# Exploring a minibinder against a bacterial ferredoxin-type protein

The starting design is an 82-residue helical minibinder that rests its first and fourth helices against a bacterial 4Fe-4S ferredoxin-type domain-containing protein. Every structure and binding outcome here is computed, and none is measured.

Target sequence: MKGHIIIDRELCKECHLCIHACKKGLITPSNAYNSRGYRPVCFKEEGDECTGCTLCAIACPDIAIEVYRE

Starting design: SNLMKRVRRLLNQLIVMSGMVDPRLGREFRRRVERVRTPSDAREALISIMSRISEFFENGRISDEEMMLYMMVFMKLMRQLQ

Backbone model:
Amino acid sequence: MKGHIIIDRELCKECHLCIHACKKGLITPSNAYNSRGYRPVCFKEEGDECTGCTLCAIACPDIAIEVYRE
Amino acid sequence: SNLMKRVRRLLNQLIVMSGMVDPRLGREFRRRVERVRTPSDAREALISIMSRISEFFENGRISDEEMMLYMMVFMKLMRQLQ
């Protein structure tokens, strides 16, 4: 796996900026609510298409996204 | 606790970004960040990291667009370390 992200679901405020930042379309809305009433975004891990470019993490105003590369 | 968590997350962004430029640079930054314990340590690490990034920018190894992204992460870190 080239890149991977972990989204801190409790910090996510459903702004969707990361969705627009991901050039590969790997981040989507979810149906599950966090404790603050927001629906955090989800990362599509299948297919191993993430490059670890960090654009989603940079876009997140709540500093909710952690990026890893192998 | 929550401060240092956010600070480490932002420093990790710099590590990953630098590793895309040069894997050795990414490893250099990771080693520096692994030693960070306090906000003061983080400020010192940030200054050192940005100095190295500036060298790469001056040498044409980092584009104007990439440097803007580094500056965005730098500004976020400075805000957290106020």

On the binder's first helix, K5 and R9 form salt bridges with target D8, while R6, R9 and L10 gather around target I63. Farther along, binder Q13, V16, M17 and M20 cover a surface that includes target T54, A57 and R69. The fourth helix brings L69, M72, V73 and K76 up to target I58.

Each variant is compared with the baseline, the best design so far. All replacements are in the binder.

## 1. K76M

Is predicted binding tighter, looser or the same with K76M?

Much looser. Lysine hydrogen-bonds to the backbone of target I58 and C60, whereas methionine only grazes that area. Its side chain cannot donate hydrogen bonds, which probably explains the loss.

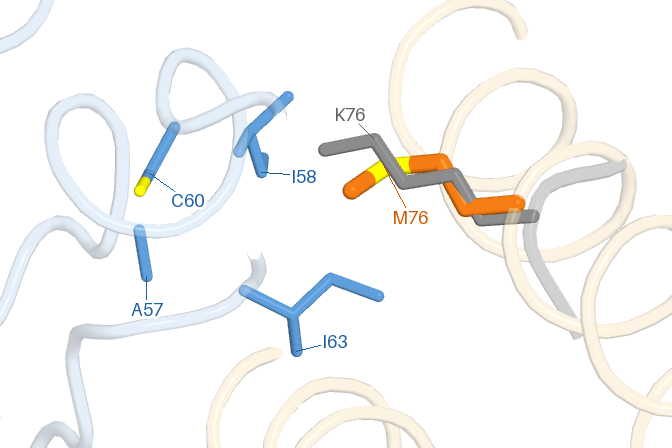
K76M, with the old side chain gray, the new one orange, and target A57, I58, C60 and I63 blue. Throughout, dashed lines are the polar contacts of just the one model drawn; the text follows the consensus of the predictions, so the two can differ.

## 2. M78F

Does M78F raise, lower or preserve predicted binding?

It raises it, and this variant becomes the baseline. Neither residue at this fourth-helix position keeps contact with the target, and binder N12 loses its hydrogen bond to the backbone of target V67. The contacts do not explain the gain.

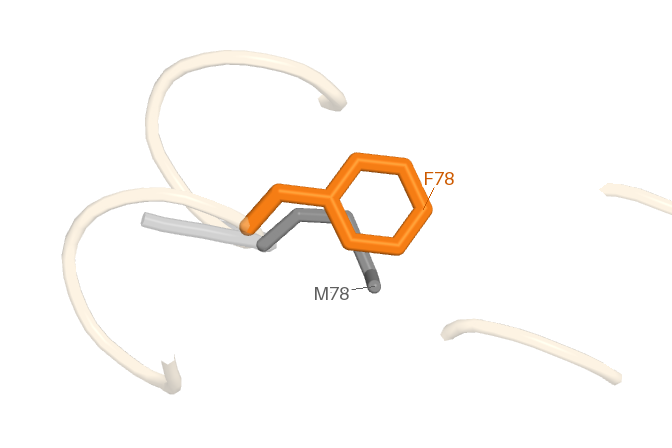
M78F, with no target residue near enough to draw.

## 3. K76Y

Does K76Y reduce binding to the target?

Yes, the predicted reduction is large. Tyrosine keeps the hydrogen bond to the backbone of target I58 but loses the one to C60. Taken with K76M, this suggests that the site prefers a flexible, positively charged donor.

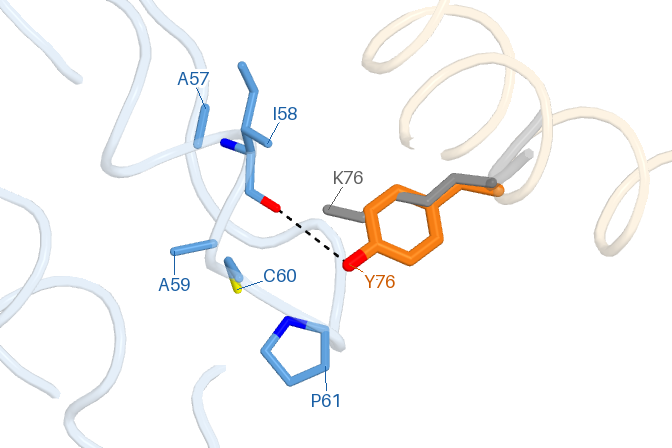
K76Y beside target A57, I58, A59, C60 and P61.

## 4. F78L

Should I worry that F78L might wreck binding?

No, predicted binding stays about level. Like phenylalanine, leucine makes no lasting contact with the target, and the position seems to accept either. The baseline keeps F78.

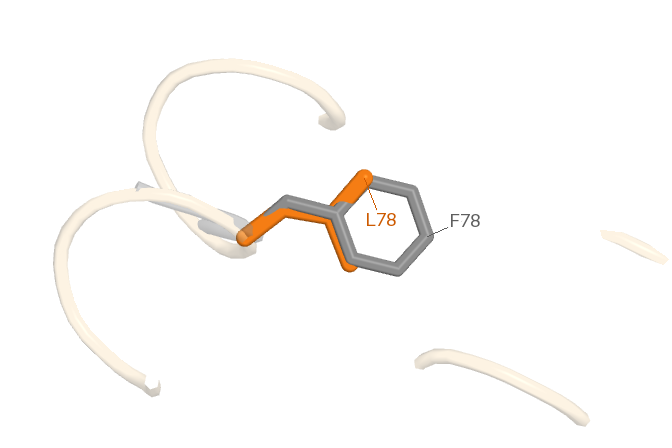
F78L, with no target residue in drawing range.

## 5. L10K

Is the effect of L10K on affinity positive, negative or null?

Strongly negative, by prediction. Leucine on the first helix lies against target I63, but with lysine the binder cannot be placed reliably. A likely cause is the cost of burying a charge against a hydrophobic side chain.

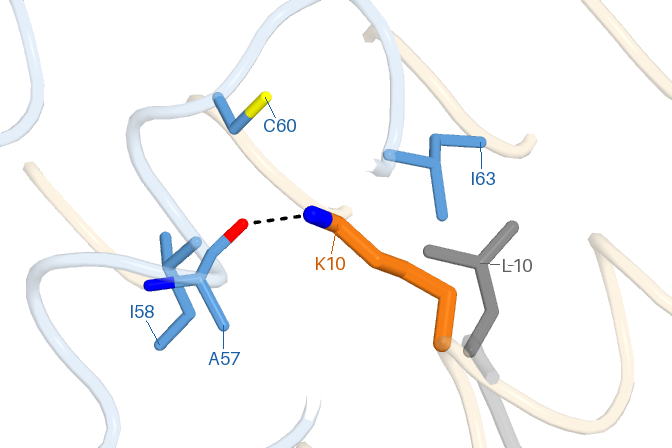
L10K with target A57, I58, C60 and I63.

## 6. V73A

Does V73A make this a weaker binder?

Yes, it is predicted to be far weaker. Valine touches target I58, and alanine appears too short to reach it. Binder K76 gains a hydrogen bond to the backbone of target A57, which evidently does not compensate.

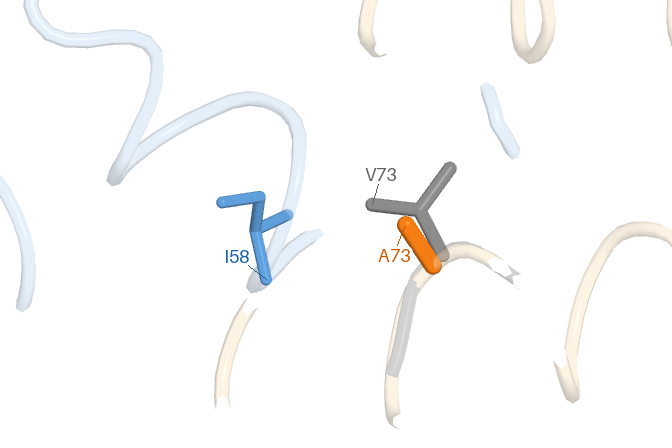
V73A next to target I58.

## 7. V16Q

What is the verdict on V16Q: tighter, looser or the same?

Far looser in the model. Valine nestles among target T54, V67 and R69, while glutamine retains only V67. Although binder N12 regains its bond to target V67, this spot seems to need compact, nonpolar packing.

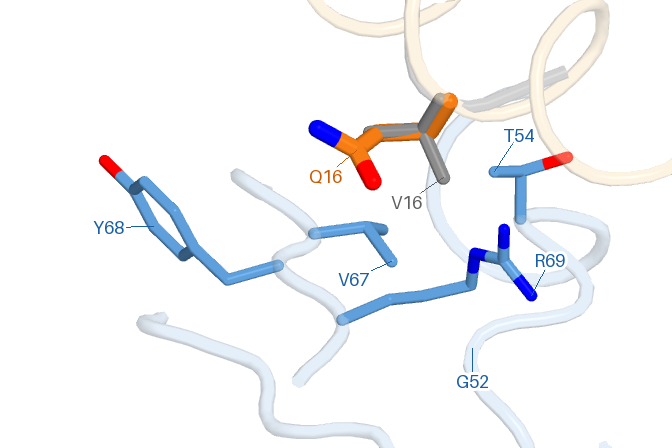
V16Q among target T54, V67 and R69.

## 8. L69I

Is L69I expected to raise, lower or preserve binding?

To lower it sharply. Leucine spans target L55 and I58, but isoleucine reaches only I58. Binder M17 and M72 also lose touch with target I58, and binder K76 loses its bond to target C60, though the binder's N12 bond returns. Branching closer to the backbone may unsettle the whole patch, even with size and hydrophobicity conserved.

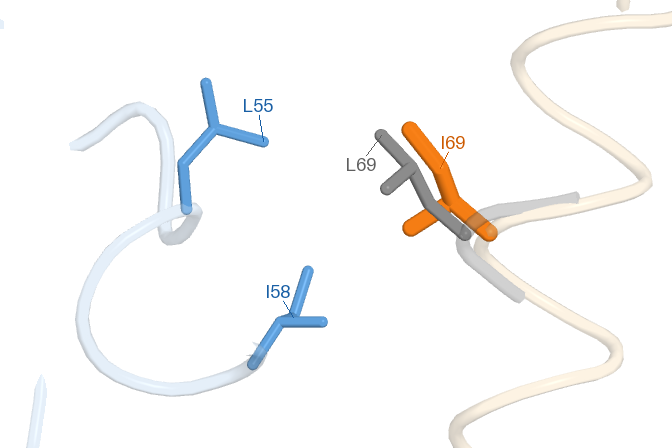
L69I beside target L55 and I58.

## 9. R9E

Does R9E reduce predicted binding?

Yes, severely. In the baseline, arginine forms salt bridges with target D8 and E66, lies against I63 and E66, and hydrogen-bonds to the I63 backbone. The glutamate variant has no dependable placement, plausibly because its negative charge repels those acidic partners.

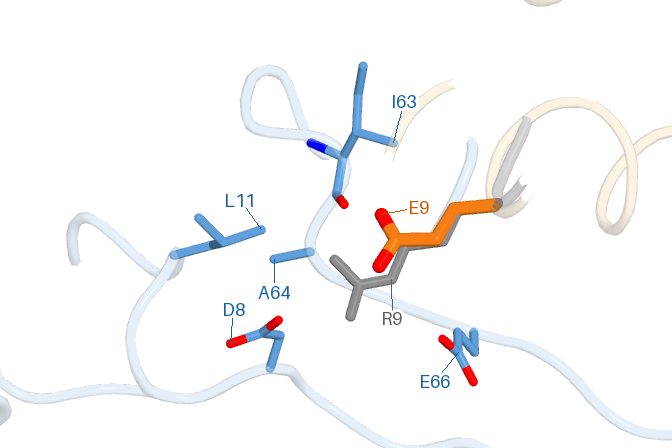
R9E laid onto the earlier design's pose, near target D8, I63 and E66.

## 10. M20S

Is there reason to fear for binding with M20S?

Yes, it is predicted to worsen. Methionine rests against target C53 and R69, whereas serine offers just a hydrogen bond to R69. That polar contact appears to be worth less than the longer side chain's packing.

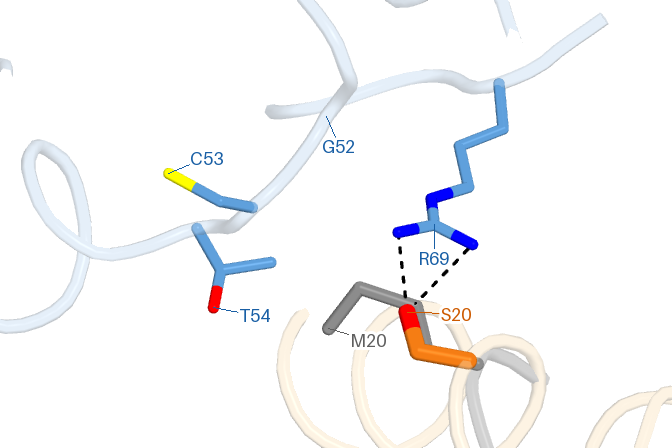
M20S near target G52, C53, T54 and R69.

## 11. M20E

Does M20E have a positive, negative or null effect on affinity?

The computed effect is strongly negative. Glutamate lies along target R69 and forms a salt bridge with it, and binder N12 recovers its bond to target V67, but contact with target C53 disappears. Serine also gives up that contact, suggesting that nonpolar coverage matters more here than pairing with the arginine.

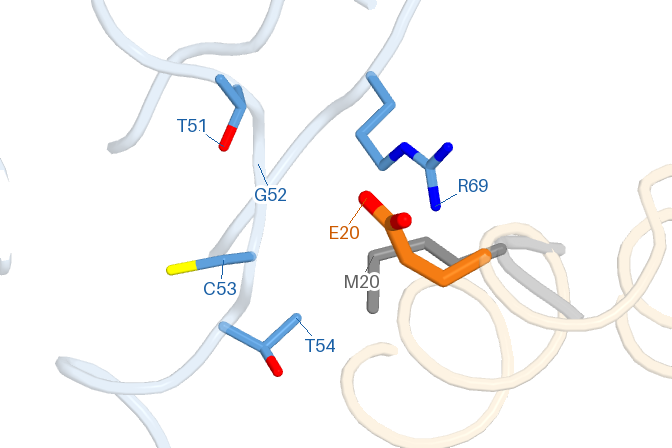
M20E near target C53, T54 and R69.

## 12. V16I

Is the binder weaker with V16I?

Yes, according to the prediction. Isoleucine keeps target T54 and R69 but loses valine's contact with V67, even as binder N12 bonds to that residue's backbone again. The penalty is milder than with glutamine, so hydrophobicity probably helps, while valine's shape fits best of those tried.

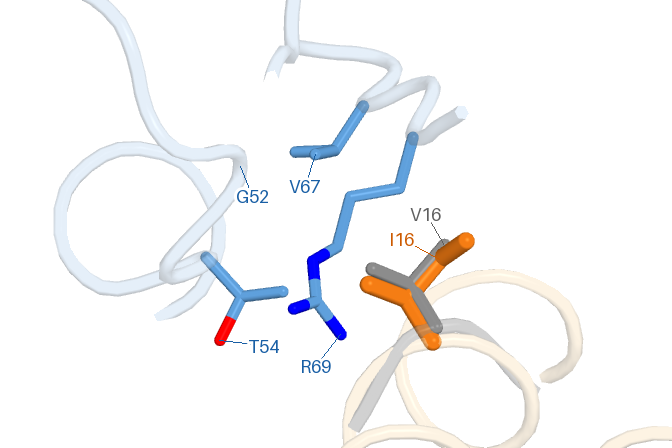
V16I among target G52, T54, V67 and R69.

## 13. R27E

Does R27E leave binding tighter, looser or the same?

About the same, as modelled. This second-helix position has no persistent target contact with either residue, which may be why a charge reversal is tolerated here but not at binder R9. The baseline keeps R27.

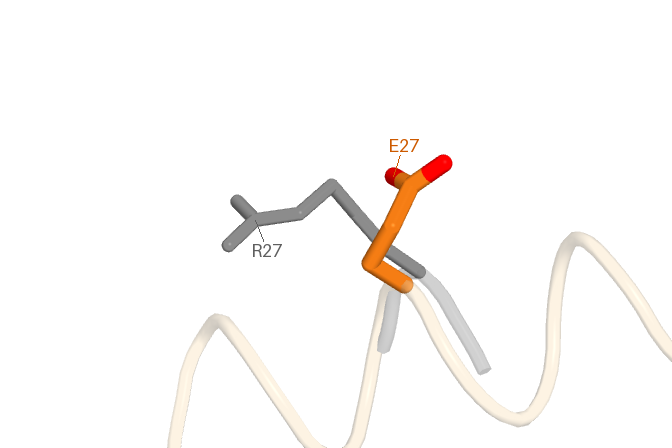
R27E, with no target residue close enough to show.

## 14. Q13I

Does Q13I raise, lower or preserve binding?

It is predicted to raise it, and I13 joins F78 in the baseline. Glutamine touches only target A57, while isoleucine also reaches T54 and I58. Binder N12 regains its bond to target V67, although binder K76 loses its bond to target C60. Broader hydrophobic packing from the first helix is the likely benefit.

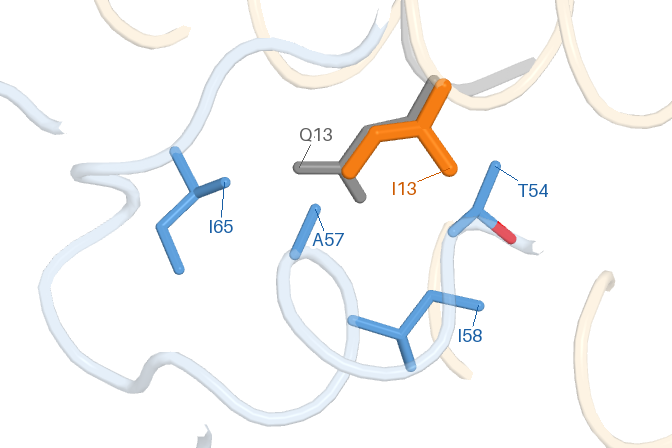
Q13I with target T54, A57, I58 and I65.

## 15. L10F

Does L10F cut into binding?

Yes, predicted binding falls steeply. Phenylalanine still meets target I63, as leucine does, but binder M72 loses contact with target I58. The ring may be too bulky for the surrounding packing. Together with L10K, this points to a need for both nonpolar character and a close fit.

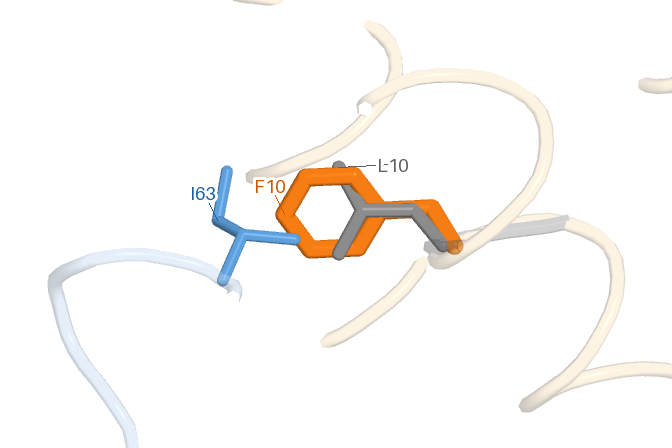
L10F next to target I63.

## 16. L11F

Should I be concerned that L11F might spoil binding?

No, it seems to leave predicted binding alone. Despite neighboring L10, binder position 11 does not steadily engage the target with either residue, so the ring presumably has room. The baseline keeps leucine.

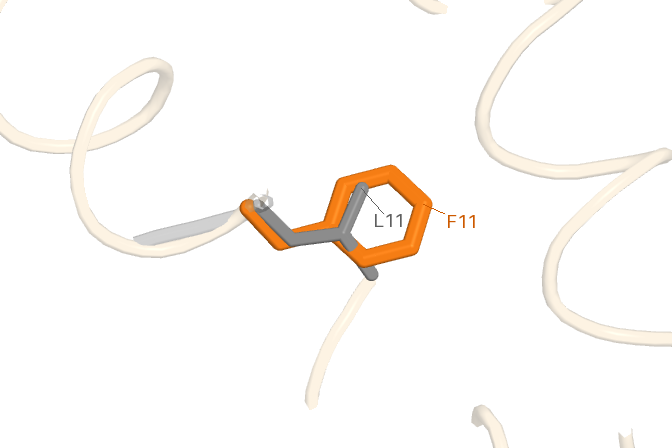
L11F, with no target residue near enough to appear.

## 17. M72Y

Is the expected effect of M72Y on affinity positive, negative or null?

Negative. Tyrosine touches target I58 just as methionine does, and binder K76 even regains its bond to the backbone of target C60. These contacts leave the decline unexplained.

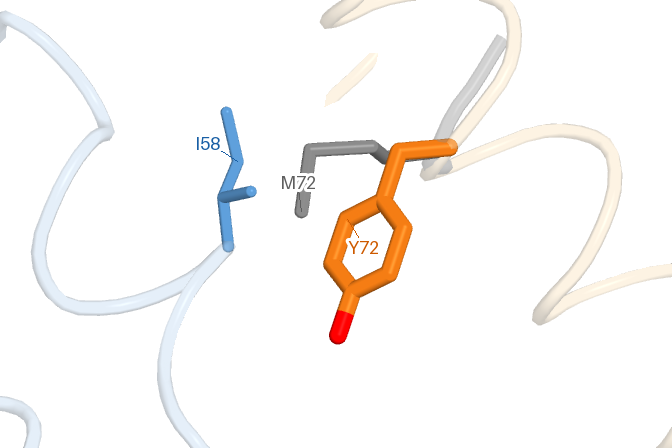
M72Y beside target I58.

## The resulting design

The best design carries M78F and Q13I. It is predicted to bind far better than the starting design, and its interface is modelled with confidence.

Final sequence: SNLMKRVRRLLNILIVMSGMVDPRLGREFRRRVERVRTPSDAREALISIMSRISEFFENGRISDEEMMLYMMVFMKLFRQLQ

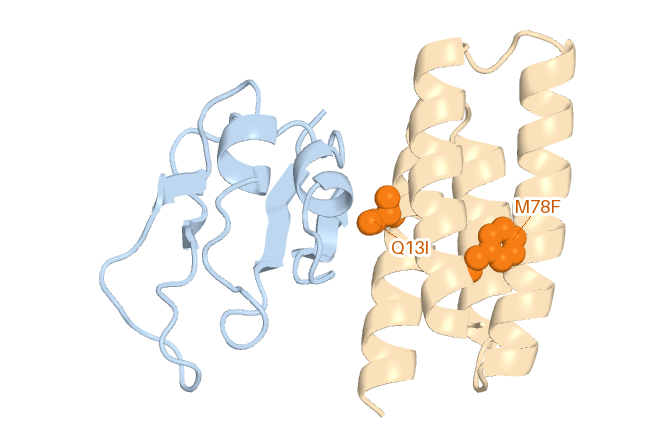
The final complex, with the target pale blue, the binder pale orange, and the changed side chains I13 and F78 as orange spheres.

## What does this target want from a binder?

The predictions favor closely fitted hydrophobic side chains. On the binder's first helix, that means L10 against target I63, I13 across target T54, A57 and I58, a compact V16 by target V67, and M20 reaching target C53 and R69. On the fourth helix, L69, M72 and V73 surround target I58.

They also favor positively charged donors beside that packing: binder R9 for target D8, E66 and the I63 backbone, and binder K76 for the backbone around target I58. Away from the interface, binder positions 11 and 27 tolerate the replacements tried, and position 78 does about equally well with phenylalanine or leucine.

The changes to avoid in the binder, by these predictions, are reversing the charge at 9, giving up lysine at 76, putting polar residues at 10, 16 or 20, shortening 73, and adding aromatic rings at 10 or 72. Even a conservative move to isoleucine is unfavorable at 16 or 69, and a new hydrogen bond or salt bridge need not repay lost packing.